Client: The target is a putative plasmid stability protein from Acaryochloris, possibly just one domain of it. Its sequence is MIILDTNVVSELMKSAPSSQVLNWMRDQDQRDLAVTVITLAEIYCGLGRLPEGRRRANLHRRFETFIDTGFQDRLLSFEPQAAVAYGKLCNTRLQQGLHADAFDMMIVAISQVYCCAMTKGRS

The starting minibinder is MSIKEILKVISSFKKSRSSNDFNLFLAGMVAFNALEDYIDSVGDEEIKELAQKAKDLADKIASGDTEDIEEDFDELIELLEELIELED

Computed backbone of the complex, before any changes:
């Protein structure tokens, strides 16, 4: 199972998505794909920054439809098991002298609980 | 995107070997996004009316609100082909 990162999802929402992302999505089995609630939060935050109007309302509705139609049973939450994995990931990164965005680490932690691969974004 | 580019992209989703319904849903979403921008740039009323019809159908496909997604997708293809003829 492959988790789509926020960059892939946001690319699909554009009026002219890159052919690389479109070709990759076309070749996937939808049952192998998942999205996290962290990505939902990031997309909703980005939509809220758009000017109010028809374009924002349309993008908001299309995103909700994309999730409902494509990922109904594969929308992954941040559950207690992911919180445990997050703690381990955070401490490992500190020992390596690395700094990572909390949202990125939460997505990685979810991926570890579900034994998922992630797309070639920043994760 | 031009109408020819839109037609080329969404036709490629129908020929994929992956899940056919999800591919057609993605194609509908791409078509809707591109047609929304196209309509904003069009002045000719006949072209605009036909493009709006295509956009509404793409929206129906993208929302999964179809009884026969393949039939609706084939109709979308026909509307795009008609648009190309009107532009020429």
């Amino acid at each position: 199972m492959i988790i789509l990162d926020t960059n892939v999802v946001s690319e699909l929402m554009k009026s002219a998505p890159s052919s690389q992302v479109l070709n990759w999505m076309r070749d996937q089995d939808q049952r192998d794909l998942a999205v996290t609630v962290i990505t939902l939060a990031e997309i909703y935050c980005g939509l809220g920054r758009l000017p109010e109007g028809r374009r924002r309302a349309n993008l908001h509705r299309r995103f909700e439809t994309f999730i409902d139609t494509g990922f109904q049973d594969r929308l992954l939450s941040f559950e207690p098991q992911a919180a445990v994995a997050y703690g381990k990931l955070c401490n490992t990164r500190l020992q390596q002298g690395l700094h990572a965005d909390a949202f990125d680490m939460m997505i990685v932690a979810i991926s570890q609980v579900y034994c998922c691969a992630m797309t070639k974004g920043r994760s | 995107m031009s109408i020819k580019e839109i037609l080329k992209v969404i036709s490629s989703f129908k020929k994929s070997r992956s899940s056919n319904d999800f591919n057609l849903f993605l194609a509908g979403m791409v078509a809707f996004n591109a047609l929304e921008d196209y309509i904003d740039s069009v002045g000719d009323e006949e072209i605009k009316e036909l493009a709006q019809k295509a956009k509404d159908l793409a929206d129906k496909i993208a929302s999964g609100d179809t009884e026969d997604i393949e039939e609706d997708f084939d109709e979308l293809i026909e509307l795009l082909e008609e648009l190309i003829e009107l532009e020429d």

What is the site like?

Consultant: It spans helices and adjoining loops, with the target's hydrophobic L12, M13, L22, M25 and F66 bordered by polar residues such as S15, R26, R61 and R62. All structures and outcomes here are computed, so every statement about binding is a prediction, not a measurement.

Client: The first step is F32Y, in the binder's second helix. What happens?

Consultant: F32 rests against the target's N58 and R62. The edit is predicted to be neutral, so the start remains the incumbent, the design to beat. Tyrosine keeps R62 but not N58, and its hydroxyl finds no hydrogen-bond partner.

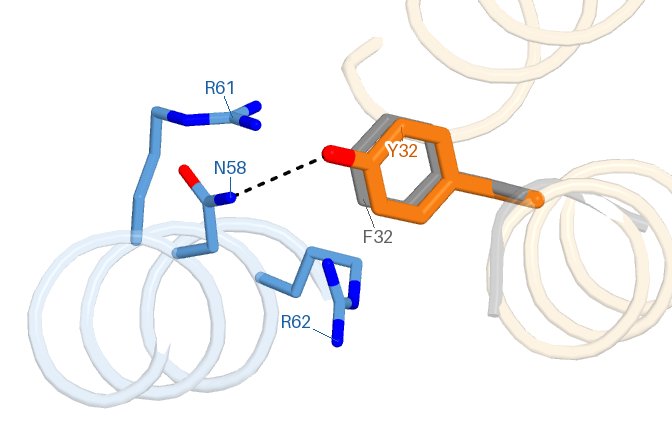
F32Y near target N58, R61 and R62, with the old side chain gray, the new one orange and target residues blue. The close-ups each come from a single predicted structure, whose polar contacts are dashed; only those that persist from model to model count as bonds in the text.

Client: What about S18D?

Consultant: The binder's S18 sits in a loop, without lasting target contact. Predicted binding is unchanged. Aspartate finds no partner either, which probably explains the indifference.

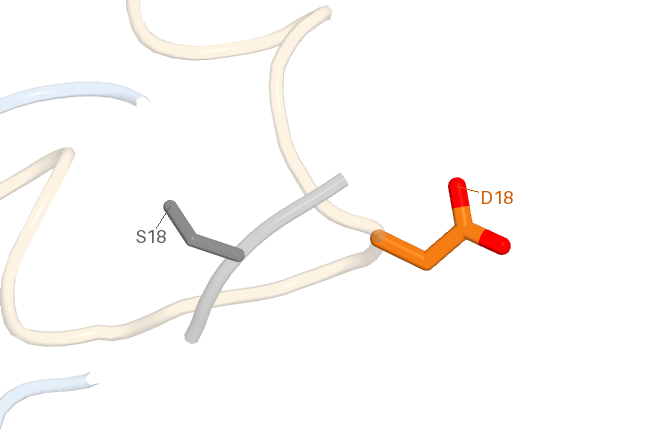
S18D, with the old binder laid onto the new pose and no target residue close enough to draw.

Client: And D37S, in the second helix?

Consultant: D37 hydrogen-bonds to the target's S15. The variant ranks level with the incumbent. Serine only grazes S15, suggesting that this bond is dispensable.

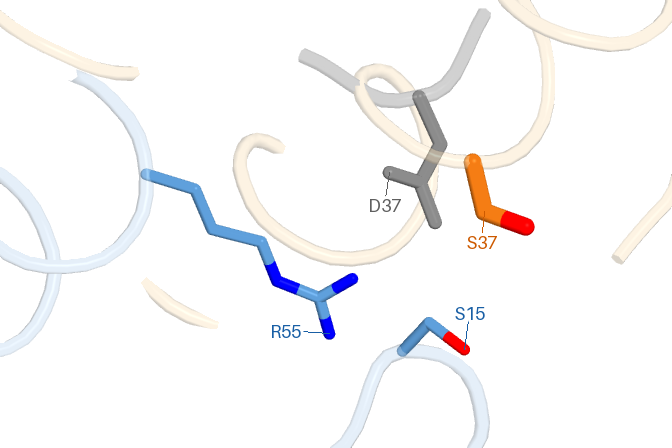
D37S with target S15 and R55.

Client: What does N33D do, a helical turn away?

Consultant: N33 hydrogen-bonds to the backbone of the target's K14 and lies against S15. The edit is predicted to destabilize the complex severely. No reliable pose emerges, so there are no new contacts to read. Plausibly the target's backbone needs the amide as a donor, while aspartate can only accept and brings a charge.

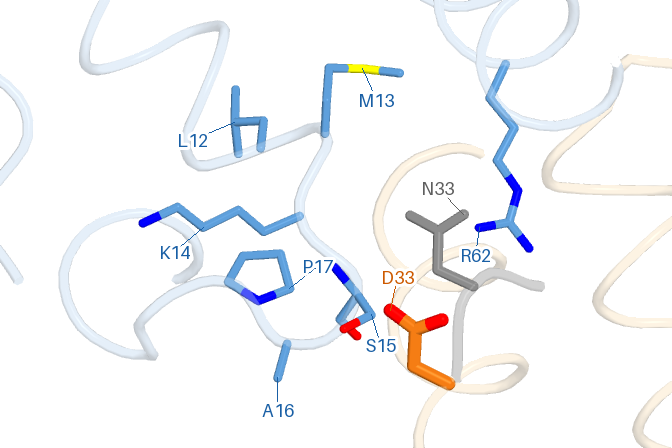
N33D with target residues L12 through P17 and R62.

Client: Next door, what about A34G?

Consultant: The binder's A34 just brushes the target's S15. The two designs are comparable by the score, so the edit is not kept. Glycine still brushes S15, while the binder's M29 and A62 gain contact with target R62. The methyl group seems expendable in this design.

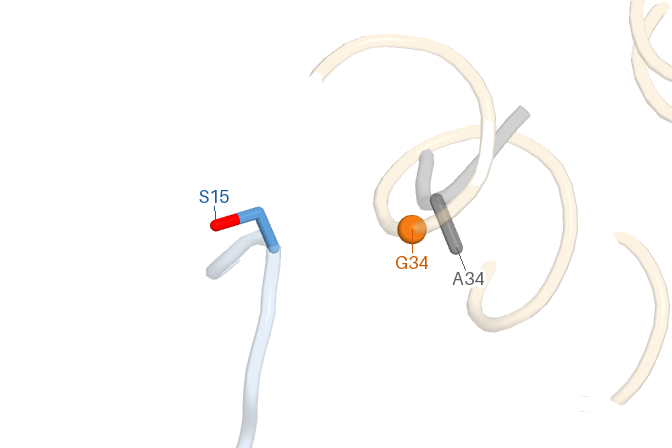
A34G beside target S15.

Client: How does D59E fare, in the third helix?

Consultant: D59 forms a salt bridge with the target's R61. The predicted effect is neutral. Glutamate preserves the bridge, so either acid seems to serve, although the binder's F25 loses touch with target T65 and F66.

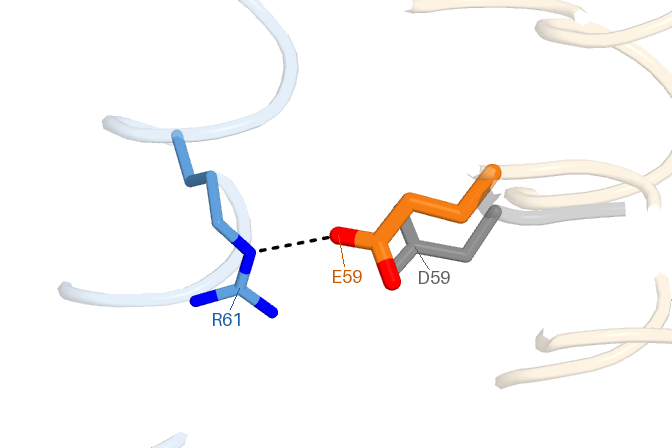
D59E with target R61.

Client: And S16D, in the first helix?

Consultant: S16 has only a glancing contact with the target's R26. The ranking holds steady. Aspartate does not pair with that arginine or settle on any other partner. The binder's K15 gains contact with R26 and a salt bridge to target D27, without net benefit.

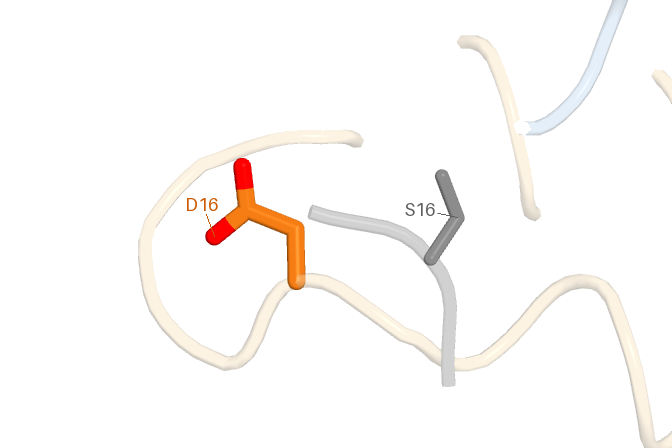
S16D, with the old binder laid onto the new pose and no target residue within drawing range.

Client: What comes of M29F?

Consultant: M29, in the second helix, lies against the target's L12 and F66. Predicted binding is much stronger, and this becomes the incumbent. F29 meets target M13, R62 and F66, and the broad, rigid ring probably fills this hydrophobic patch better than flexible methionine.

Its neighbors adjust too. The binder's N33 gains a hydrogen bond to the target's L12 backbone, F22 reaches target L33, and F25 trades target T65 for G70.

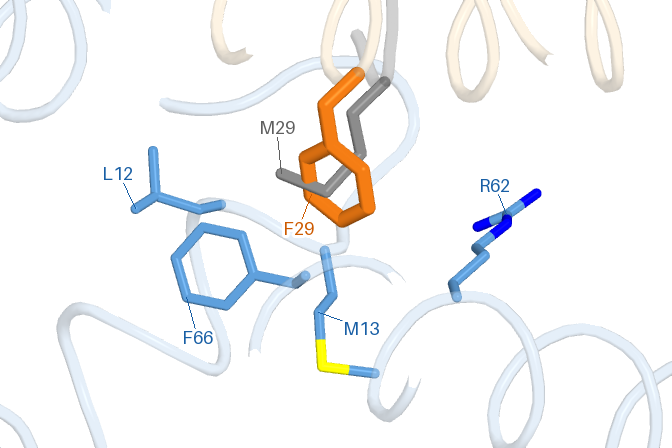
M29F among target L12, M13, R62 and F66.

Client: With F29 in place, what does A34G do?

Consultant: A34 still only skims the target's S15. This variant ranks far lower. Glycine skims S15 too, but the binder's F13 loses target L22, and its S18 loses a hydrogen bond to the target's R26 backbone. Glycine can loosen a helix, which may matter more in the pose that F29 adopts.

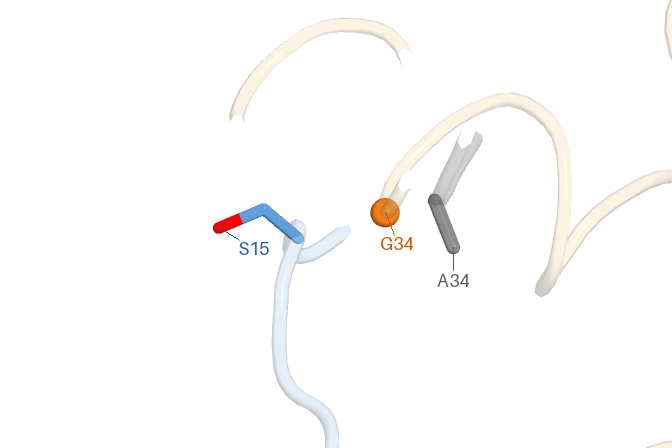
A34G next to target S15.

Client: And A34E?

Consultant: It replaces that same light touch on the target's S15, and is inferior by the score. Yet glutamate lies against S15 and hydrogen-bonds to it and to the target's A16 backbone. The binder's S12 and D37 also gain hydrogen bonds, to target R26 and S15, but D37 loses its packing against S15, and the binder's V30 leaves target L22. The added polar contacts may not repay the disturbed packing.

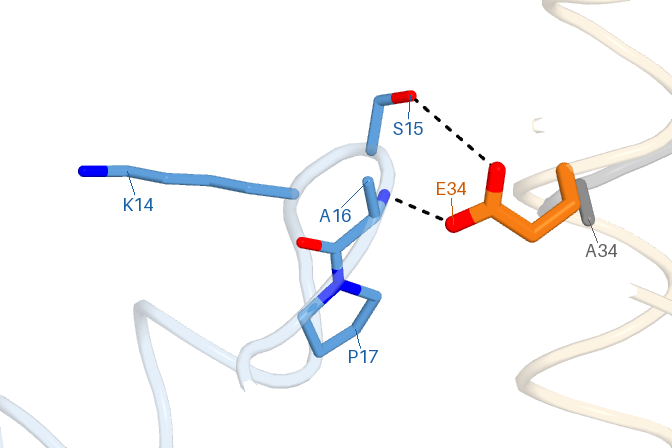
A34E with target K14, S15, A16 and P17.

Client: What about N23Q, earlier in the second helix?

Consultant: N23 scarcely reaches the target's R26. The edit is predicted to be beneficial, making M29F+N23Q the incumbent. Glutamine hydrogen-bonds to the target backbone at R26 and Q28, probably because an extra methylene brings its amide within range. The binder's S12 gains a hydrogen bond to R26, while its S16 and S18 give up theirs to that residue's backbone.

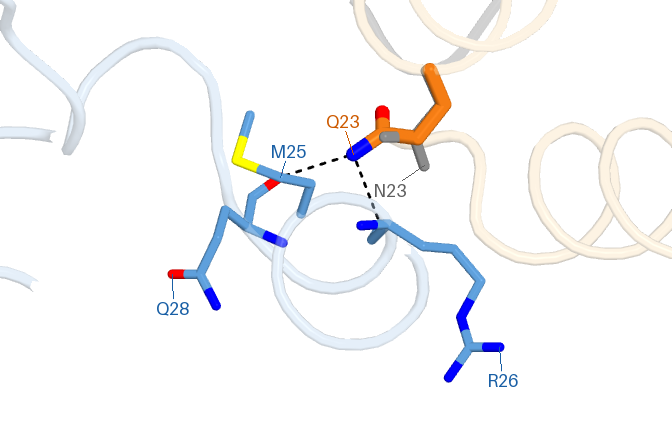
N23Q with target M25, R26 and Q28.

Client: How does A34G fare on this background?

Consultant: A34 again makes only faint contact with the target's S15. Predicted binding is much weaker. Glycine keeps that contact, but the binder's F13 once more parts from target L22. In designs carrying F29, alanine seems to support packing some distance away.

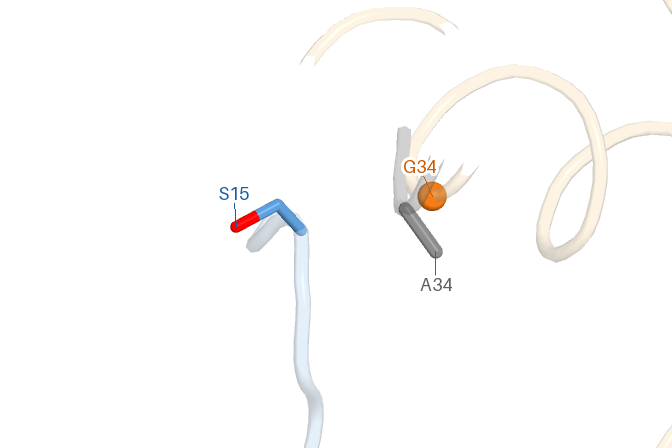
A34G alongside target S15.

Client: What does F13H do, in the first helix?

Consultant: F13 lies across the target's L22 and R26. The edit is predicted to be deleterious. Histidine keeps R26 but loses L22, and new contacts from the binder's F22 to target M25, and from its Q23 to M25 and R26, do not compensate. The smaller, more polar ring is probably a poorer partner for leucine.

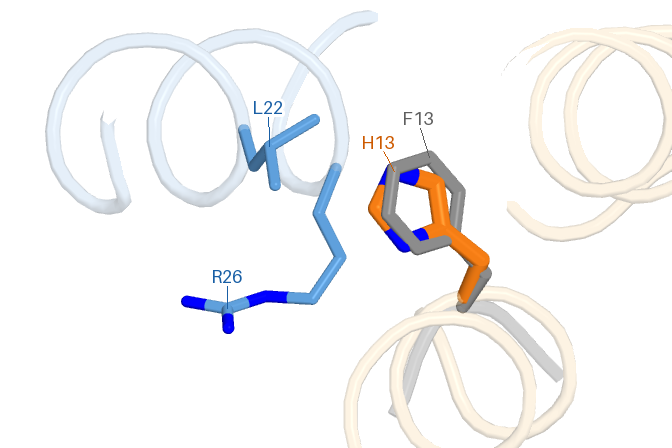
F13H with target L22 and R26.

Client: And M1I, at the binder's N-terminus?

Consultant: M1 rests on the target's A16. The variant is far inferior by the score. Isoleucine still touches A16, while the binder's S12 loses its hydrogen bond to target R26. Branching may fit poorly here, but the contacts don't really explain so large a drop.

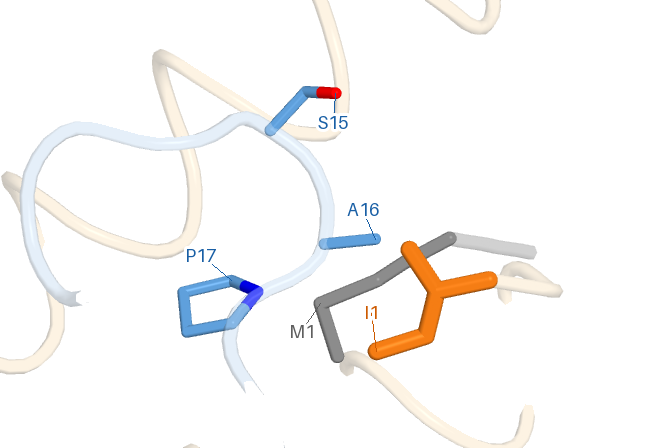
M1I with target S15, A16 and P17.

Client: What about F13Y?

Consultant: In the incumbent, F13 still covers the target's L22 and R26. Predicted binding is essentially the same, so phenylalanine stays. Tyrosine keeps both contacts and adds a hydrogen bond to the L22 backbone. Taken with histidine, this suggests that covering L22 matters more than the extra bond.

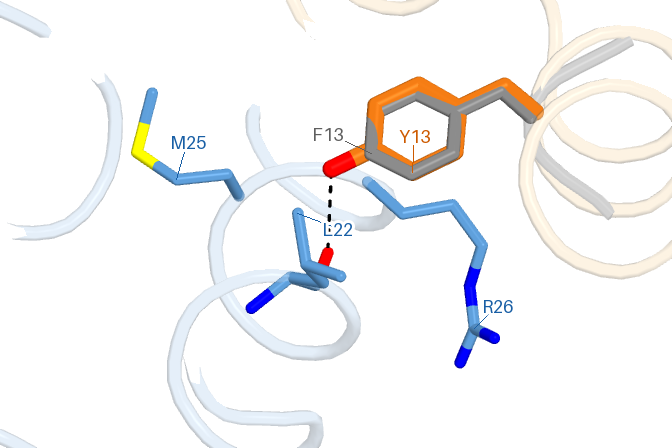
F13Y with target L22, M25 and R26.

Client: And A62L, in the third helix?

Consultant: The binder's A62 makes a backbone hydrogen bond to the target's T69. The edit is predicted to be neutral and is not kept. Leucine leans on target T65 instead, apparently an even exchange.

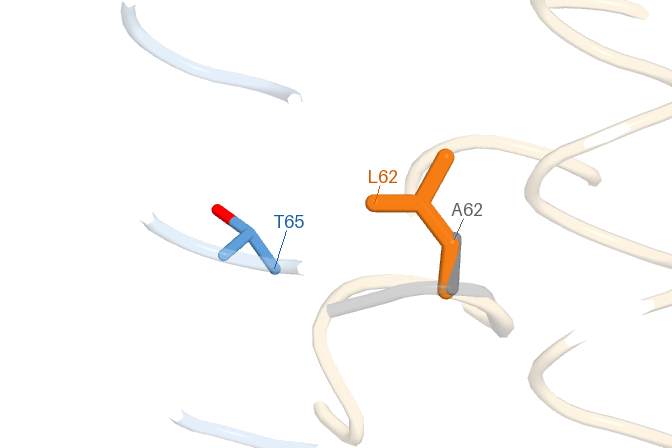
A62L with target T65.

Client: Which design comes out best overall?

Consultant: M29F+N23Q ranks far higher than the start and has a confidently predicted interface. Its sequence is MSIKEILKVISSFKKSRSSNDFQLFLAGFVAFNALEDYIDSVGDEEIKELAQKAKDLADKIASGDTEDIEEDFDELIELLEELIELED

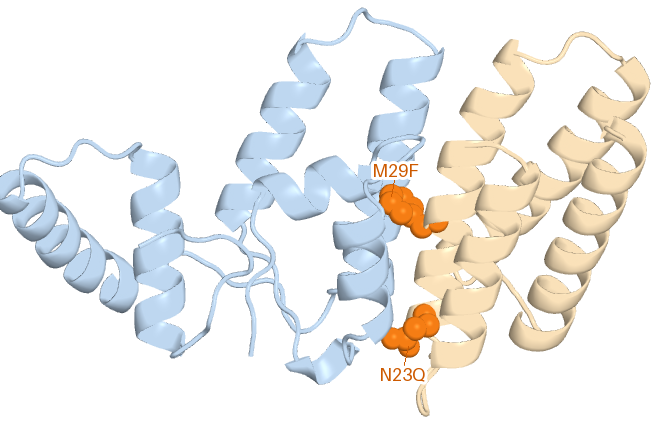
The whole final complex, with the target pale blue, the binder pale orange and side chains that differ from the start as orange spheres.

Client: So what does this target want from a binder?

Consultant: The predictions favor a hydrophobic center, with phenylalanine at binder position 29 against target L12, M13, R62 and F66, and phenylalanine or tyrosine at 13 over target L22 and R26. The binder's F22, F25, L26 and V30 extend that surface, though no edit tests them. Beside it, they favor neutral amides that reach the target's backbone, glutamine at 23 and asparagine at 33, along with alanine at 34 and methionine at 1.

They disfavor aspartate at 33, histidine at 13, isoleucine at 1 and, with F29 present, glycine or glutamate at 34. Binder positions 16, 18, 32, 37, 59 and 62 tolerate the substitutions tried, with 59 staying acidic opposite target R61. Extra hydrogen bonds are not enough in themselves, and the predictions favor designs that keep target L22 covered.